The target is an HxlR family transcriptional regulator from Nocardia.

Target sequence: MEEGTYESLGYCADTDYSARQWDTRADCDVRQILDRIADKWSLLTIALLSGRTMRFTELRREIDGVSQRMLTRTLRHLERDGLVRRTVYPVVPPRVDYELTPLGRSLHHTIQALVDWTETHQREIAAARTAYDEAEAAAV

Starting minibinder: SKEKVKENIKALEEIIEKLKEVAKKDPENSFRLSLMRAHARHVAVAEDDETRRAQAEKYAKRYKNILENNDFPEELRELIEELIEKLEAFLQ

Modelled complex:
């Protein structure tokens, strides 16, 4: 890595949680977790699994509009991040269960606080948007 | 009693299914409604009455807050009010 091309690329290493670097790196661990809370399929999957262990077909039935391909991808991402555990039981036909890990339950709790905040403040946010838009229009 | 709890669970599941059908007509609210149904389902599948009551109280309060801070089409608002009523039945 040459100094002239990388003076401050904003690396986000596992132990480097600078807010400036955090915002600029797609491969940052912090950024990747924040991408999960921005992803509705992941949020819905985490929400459903917070209540009980579920099979793939149960998850797909409960998540309106999700395709098999997208749910498979979502579960792989969540498993790779250590948020979901996949268990295969040696029966015929094979039974596959999904459940939240303790880390996944911790993240769900944080997501709930964020969702509660947005739902509580929706009217205030809408009012602020309207005031801003009206001020922008008047400046013409 | 146990018979009343079973009746309340059935009623809750029925309103959850009604919400699913109405949500198909309102894509703007689809994600929010899916999340509401997912959490309401936790009440129906709770392992014991103490957990069910705690979850029912939590989600009824949350959904009341949502109604106070958001505008919904009247049809959807009425279903959410019914959902709240069915959740509150577990608190009696």
């Amino acid at each position: 890595m040459e100094e002239g091309t990388y003076e401050s690329l904003g690396y986000c290493a596992d132990t480097d949680y600078s807010a400036r670097q955090w915002d600029t790196r797609a491969d940052c661990d912090v950024r990747q977790i924040l991408d999960r809370i921005a992803d509705k399929w992941s949020l819905l999957t985490i929400a459903l699994l917070s209540g009980r262990t579920m099979r793939f077909t149960e998850l797909r039935r409960e998540i309106d509009g999700v395709s098999q391909r997208m749910l498979t991808r979502t579960l792989r991402h969540l498993e790779r991040d250590g948020l979901v555990r996949r268990t295969v039981y040696p029966v015929v036909p094979p039974r596959v269960d999904y459940e939240l890990t303790p880390l996944g339950r911790s993240l769900h709790h944080t997501i709930q606080a964020l969702v509660d905040w947005t739902e509580t403040h929706q009217r205030e946010i809408a009012a602020a948007r309207t005031a801003y838009d009206e001020a922008e229009a008047a400046a013409v | 009693s146990k018979e009343k709890v079973k009746e309340n669970i059935k009623a809750l599941e029925e309103i959850i299914e009604k919400l699913k059908e109405v949500a198909k007509k309102d894509p703007e609210n689809s994600f929010r409604l899916s999340l509401m149904r997912a959490h309401a389902r936790h009440v129906a599948v709770a392992e014991d009455d103490e957990t069910r009551r705690a979850q029912a109280e939590k989600y009824a309060k949350r959904y009341k807050n949502i109604l106070e801070n958001n505008d919904f089409p009247e049809e959807l608002r009425e279903l959410i009010e019914e959902l709240i009523e069915k959740l509150e039945a577990f608190l009696q």

The binder's second helix lies across the target, with F31 against target K40, L43 and L44, A38 against L48, and R37 and R41 forming salt bridges with D64 and E62. From the third helix, binder R62 reaches target Q112 and D116, while residues 66, 68 and 70 meet target E119, R123 and Q122.

All structures and outcomes here are computed predictions, not measurements. Each variant is compared with the template, the best design up to that point, and every change is to the binder.

## Position 66

Problem: What does I66K, in helix 3, do?

Solution: The ranking is essentially unchanged, so the template stays. Lysine rests against target E119 as isoleucine does and adds a salt bridge, which brings no evident advantage.

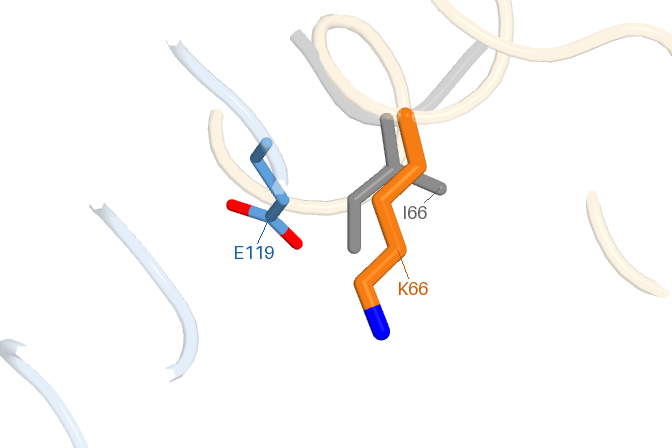
I66K beside target E119, with the old side chain gray, the new one orange and target residues blue. Each close-up shows one of several predicted models, with close polar atoms joined by dashes; some don't hold up in repeat predictions, and the text doesn't count them.

## Position 39

Problem: How does H39E, in helix 2, fare?

Solution: It ranks higher and becomes the template. Histidine only grazes target Q112, and glutamate makes no lasting contact. Binder N70 gains a hydrogen bond to target E119, so the benefit may be indirect.

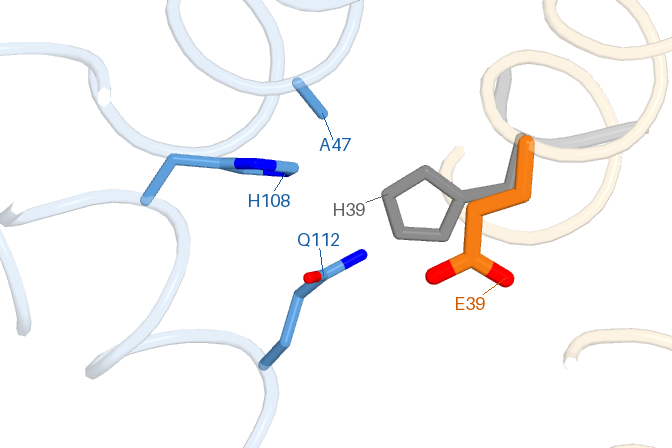
H39E with target A47, H108 and Q112.

## Position 63

Problem: What follows from Y63A, in helix 3?

Solution: It is a predicted gain and is carried forward. Neither the large aromatic ring nor the small alanine consistently touches the target, so contacts do not explain the result.

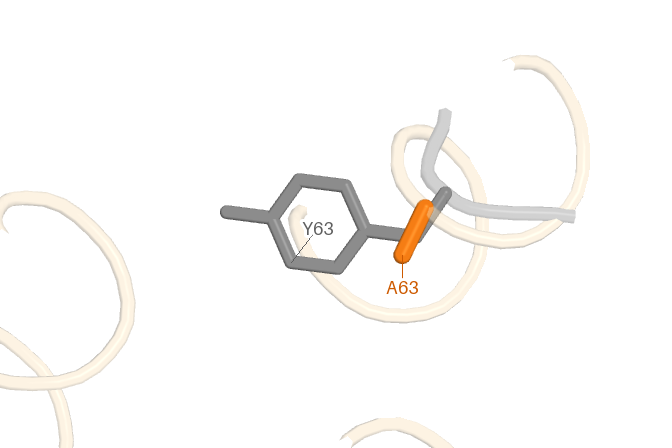
Y63A, with no target residue near enough to draw.

## Position 41

Problem: How does R41H, in helix 2, compare?

Solution: It comes out behind in the prediction and is dropped. Arginine's salt bridge with target E62 gives way to a histidine hydrogen bond with target R52. Binder H42 also shifts, losing its bond to the target's L48 backbone and gaining one to S50. In this template, the shorter, mostly neutral histidine seems a poor exchange.

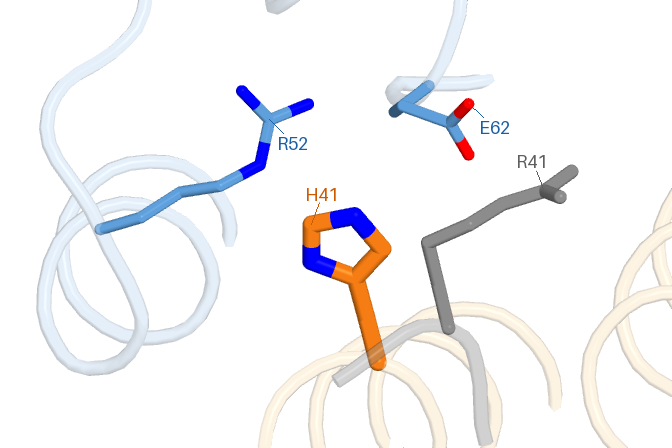
R41H with target R52 and E62.

## Position 70

Problem: What happens with N70W, in the loop after helix 3?

Solution: Predicted binding is much weaker, and the template stays. Asparagine hydrogen-bonds to target E119, lies against Q122 and bonds through its backbone to R123. Tryptophan keeps only the Q122 contact, suggesting that a bulky ring fits this polar patch badly.

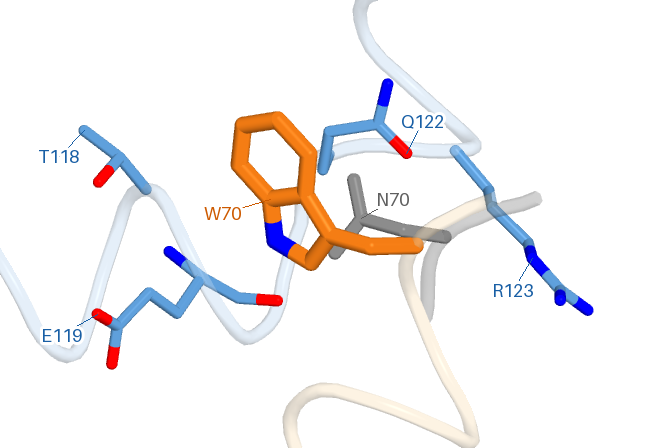
N70W with target T118, E119, Q122 and R123.

## Positions 34, 41 and 70

Problem: How do S34Q, R41H and N70I fare together?

Solution: The variant ranks lower and is set aside. The longer Q34 retains contact with target L44 and reaches the D64 backbone. However, H41 loses the salt bridge to target E62, and nonpolar I70 loses the bonds to target E119 and R123. These losses may outweigh the new bond.

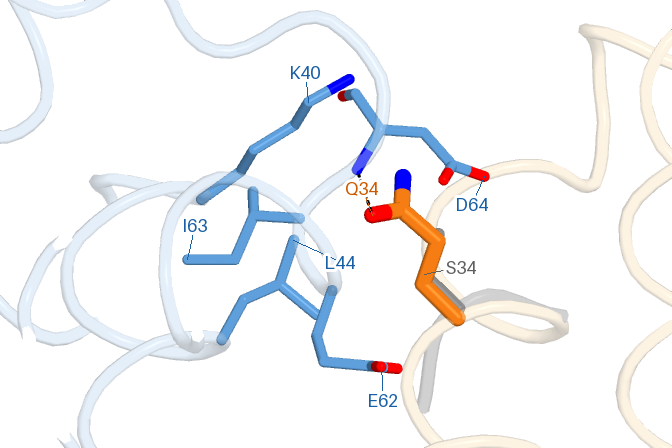
S34Q with target K40, L44, E62, I63 and D64.

## Positions 41, 42 and 69

Problem: What do R41H, H42N and N69D do in combination?

Solution: They bring a large predicted loss and are not kept. N42 bonds to target A47, S50 and G51, but H41 gives up the E62 salt bridge. D69 leaves target T120, and binder N65, E68 and N70 all lose hydrogen bonds. An added negative charge near target E119 could be responsible, though its effect is not isolated.

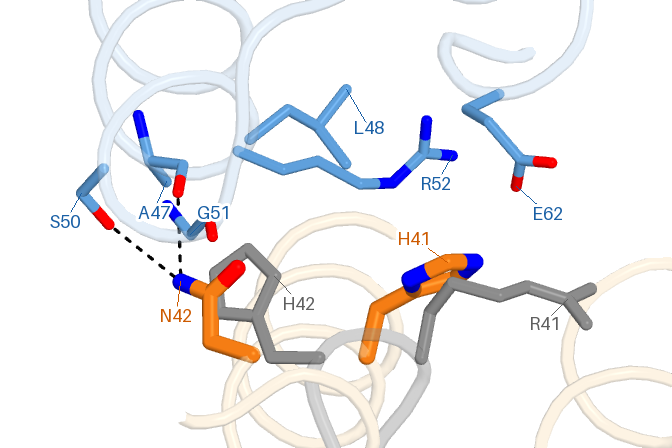
H42N and R41H with target A47, L48, S50, G51, R52 and E62.

## Positions 32, 66 and 71

Problem: What is the effect of R32E, I66L and D71A?

Solution: The variant is far inferior by the score and is discarded. It has no reliably predicted placement. In the template, R32 pairs with target E119, I66 rests against that residue, and D71 pairs with target R123. Reversing one charge and removing another plausibly disrupts this patch.

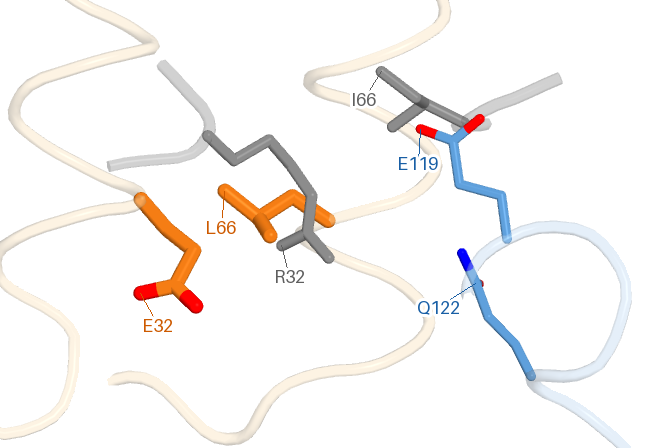
R32E and I66L with target E119 and Q122.

## Positions 41, 42 and 55

Problem: How does the combination R41H, H42T and Q55R compare?

Solution: It comes out far ahead in the prediction and becomes the template. Q55, in helix 3, makes no persistent contact, whereas R55 reaches the backbone of target S50 and G51, where arginine is well suited to donate hydrogen bonds. The smaller T42 gives up histidine's backbone bonds but stays against target G51, perhaps making room. H41 trades the salt bridge for close contact with target L48 and E62, and binder R62 gains contacts with target V115 and the Q112 backbone. The credit belongs to the set.

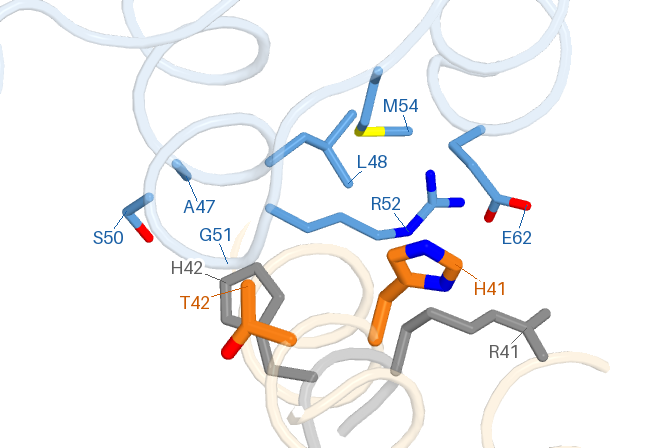
H42T and R41H with target A47, L48, S50, G51, R52, M54 and E62.

## Position 58

Problem: What does K58R, in helix 3, do?

Solution: The prediction is level, so the template stays. Both positively charged side chains merely brush target Q112.

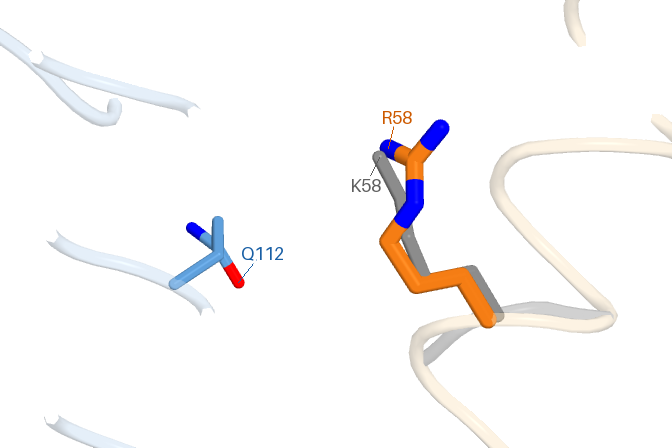
K58R with target Q112.

## Position 37

Problem: How does R37W, in helix 2, fare?

Solution: Predicted binding is weaker, and the change is dropped. By now arginine only skims target D64. Tryptophan settles against target E62, binder K20 and K24 gain contacts, and binder R62 loses touch with target V115. A flexible positive side chain may suit this acidic loop better than a ring.

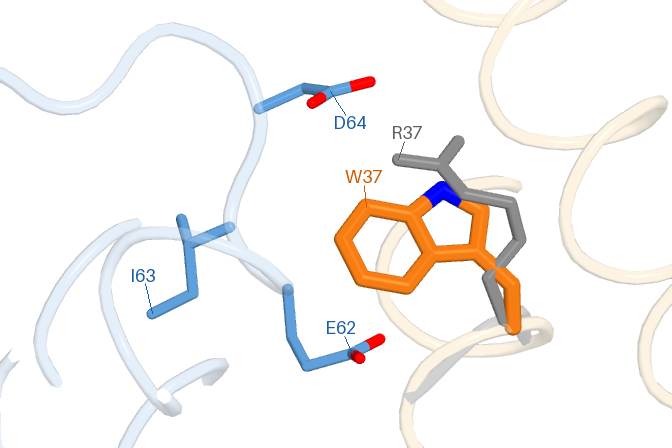
R37W with target E62, I63 and D64.

## Position 41 again

Problem: What follows from H41K?

Solution: It ranks about equally and is not adopted. Lysine gives up histidine's contact with target L48 and hardly reaches E62, while binder K58 gains a hydrogen bond to target Q112. Restoring a positive charge here does not restore the salt bridge.

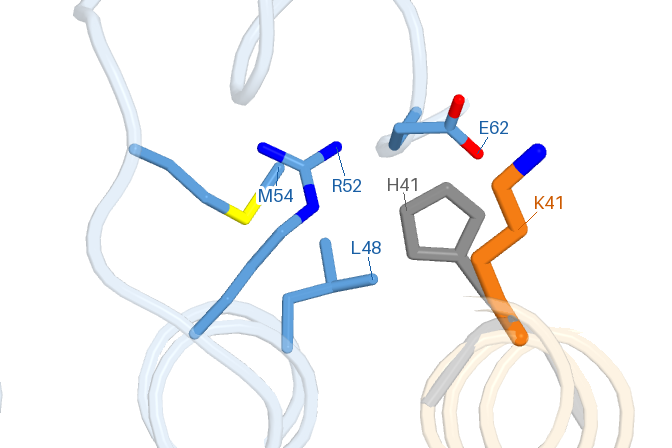
H41K with target L48, R52, M54 and E62.

## Positions 42, 58 and 62

Problem: What happens with T42I, K58E and R62N?

Solution: The variant ranks far lower and is discarded. Its position on the target is uncertain. Asparagine lacks the reach and charge with which R62 engages target Q112, V115 and D116. That is a plausible cause, but a bulkier residue beside target G51 or the reversed charge at 58 could contribute.

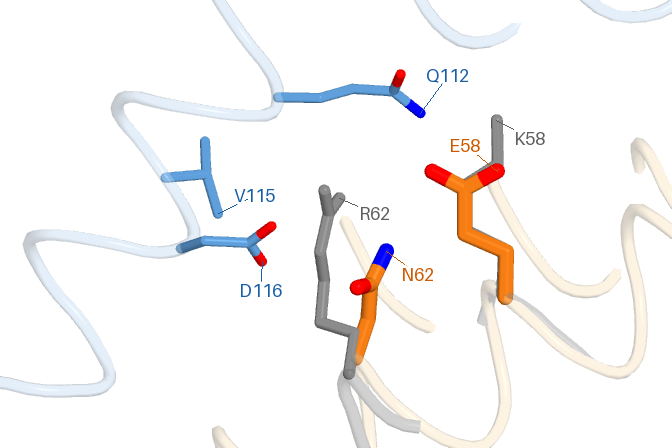
R62N and K58E, laid onto the earlier design's pose, with target Q112, V115 and D116.

## Positions 35, 62 and 70

Problem: How do L35K, R62Q and N70W compare?

Solution: The predicted loss is large, and the template stays. No dependable binding arrangement emerges. Lysine puts a charge where L35 meets nonpolar target L44 and V115, and glutamine cannot form R62's salt bridge to target D116. N70W already fares poorly alone, so the cost of the other two is unclear.

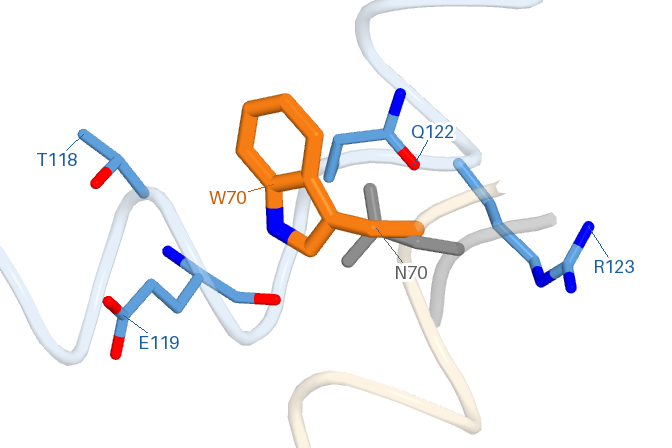
N70W with target T118, E119, Q122 and R123.

## Positions 32, 37 and 41

Problem: What do R32H, R37N and H41T do together?

Solution: They fall far behind in the prediction and are dropped. The model cannot place this binder with confidence. Two arginines facing target E119 and D64 are gone, as is the ring against target L48 and E62. Losing positive charge opposite acidic residues may matter.

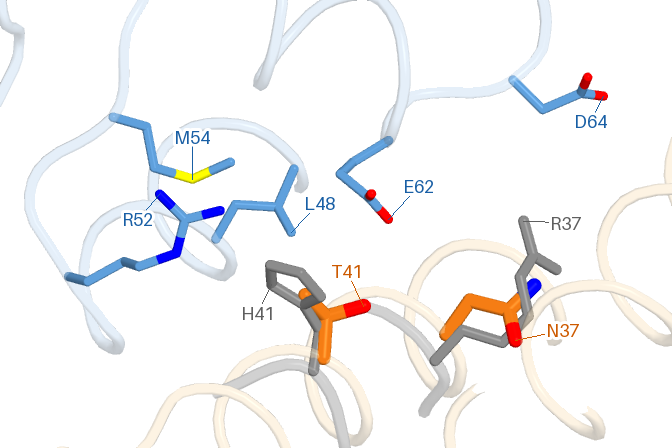
H41T and R37N with target L48, R52, M54, E62 and D64.

## Position 55

Problem: What is the effect of R55K?

Solution: It is inferior by the score, so arginine stays. Lysine keeps the charge but loses the backbone bonds to target S50 and G51, only grazing S50. Binder H41 and N70 also lose contacts. Arginine's reach and multiple hydrogen-bond donors therefore seem to count for more than charge alone.

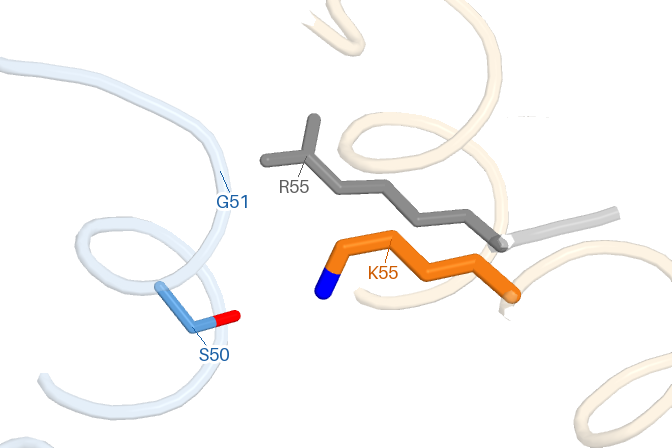
R55K with target S50 and G51.

## Position 20

Problem: How does K20R, in helix 1, fare?

Solution: Predicted binding is about the same, and the template stays. Arginine keeps lysine's contact with target D64 and adds salt bridges to E62 and D64, plus a bond to the R61 backbone. Water may compete for such contacts at the interface's edge.

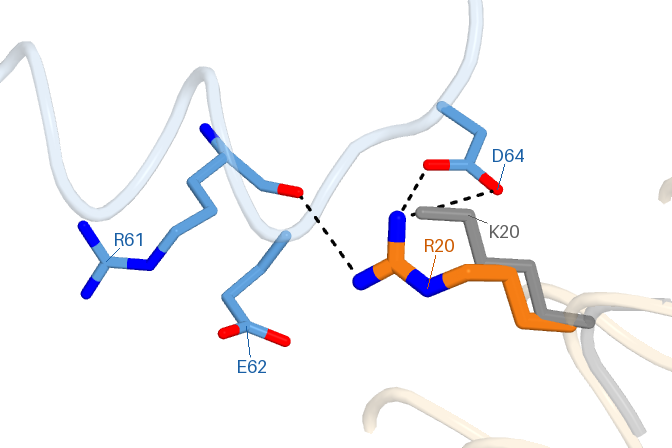
K20R with target R61, E62 and D64.

## What the predictions favor

The best design carries H39E, R41H, H42T, Q55R and Y63A. It ranks far higher than the start, and its interface is predicted with confidence.

Final sequence: SKEKVKENIKALEEIIEKLKEVAKKDPENSFRLSLMRAEAHTVAVAEDDETRRARAEKYAKRAKNILENNDFPEELRELIEELIEKLEAFLQ

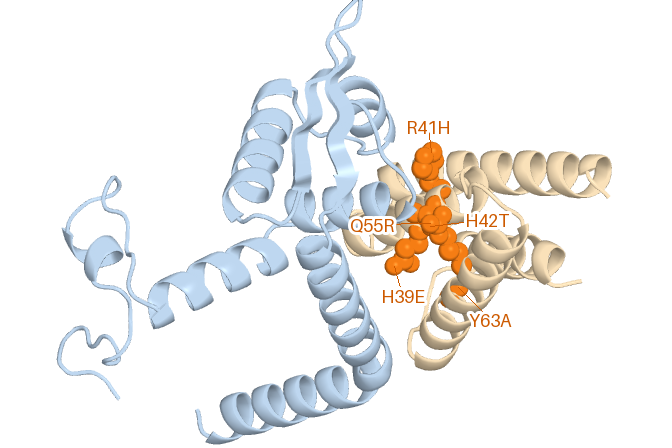
The whole final complex, with the target pale blue, the binder pale orange and side chains that differ from the start as orange spheres.

The predictions favor a nonpolar face on helix 2, with binder F31, L35 and A38 covering target L43, L44, L48 and V115, although these positions are never varied alone. At the target's S50–G51 backbone, they favor arginine at binder position 55, accompanied by threonine at 42 and histidine or lysine at 41.

The favored design also matches charges, with binder R62 facing target D116, R32 facing E119 and D71 facing R123; support for these comes only from combined changes. A small polar asparagine suits position 70, and glutamate at 39 and alanine at 63 help without steady target contact.

The predictions argue against tryptophan at 37 or 70, lysine at 55, and combinations that remove the matched charges. Extra salt bridges from positions 20 and 66 bring no clear predicted gain.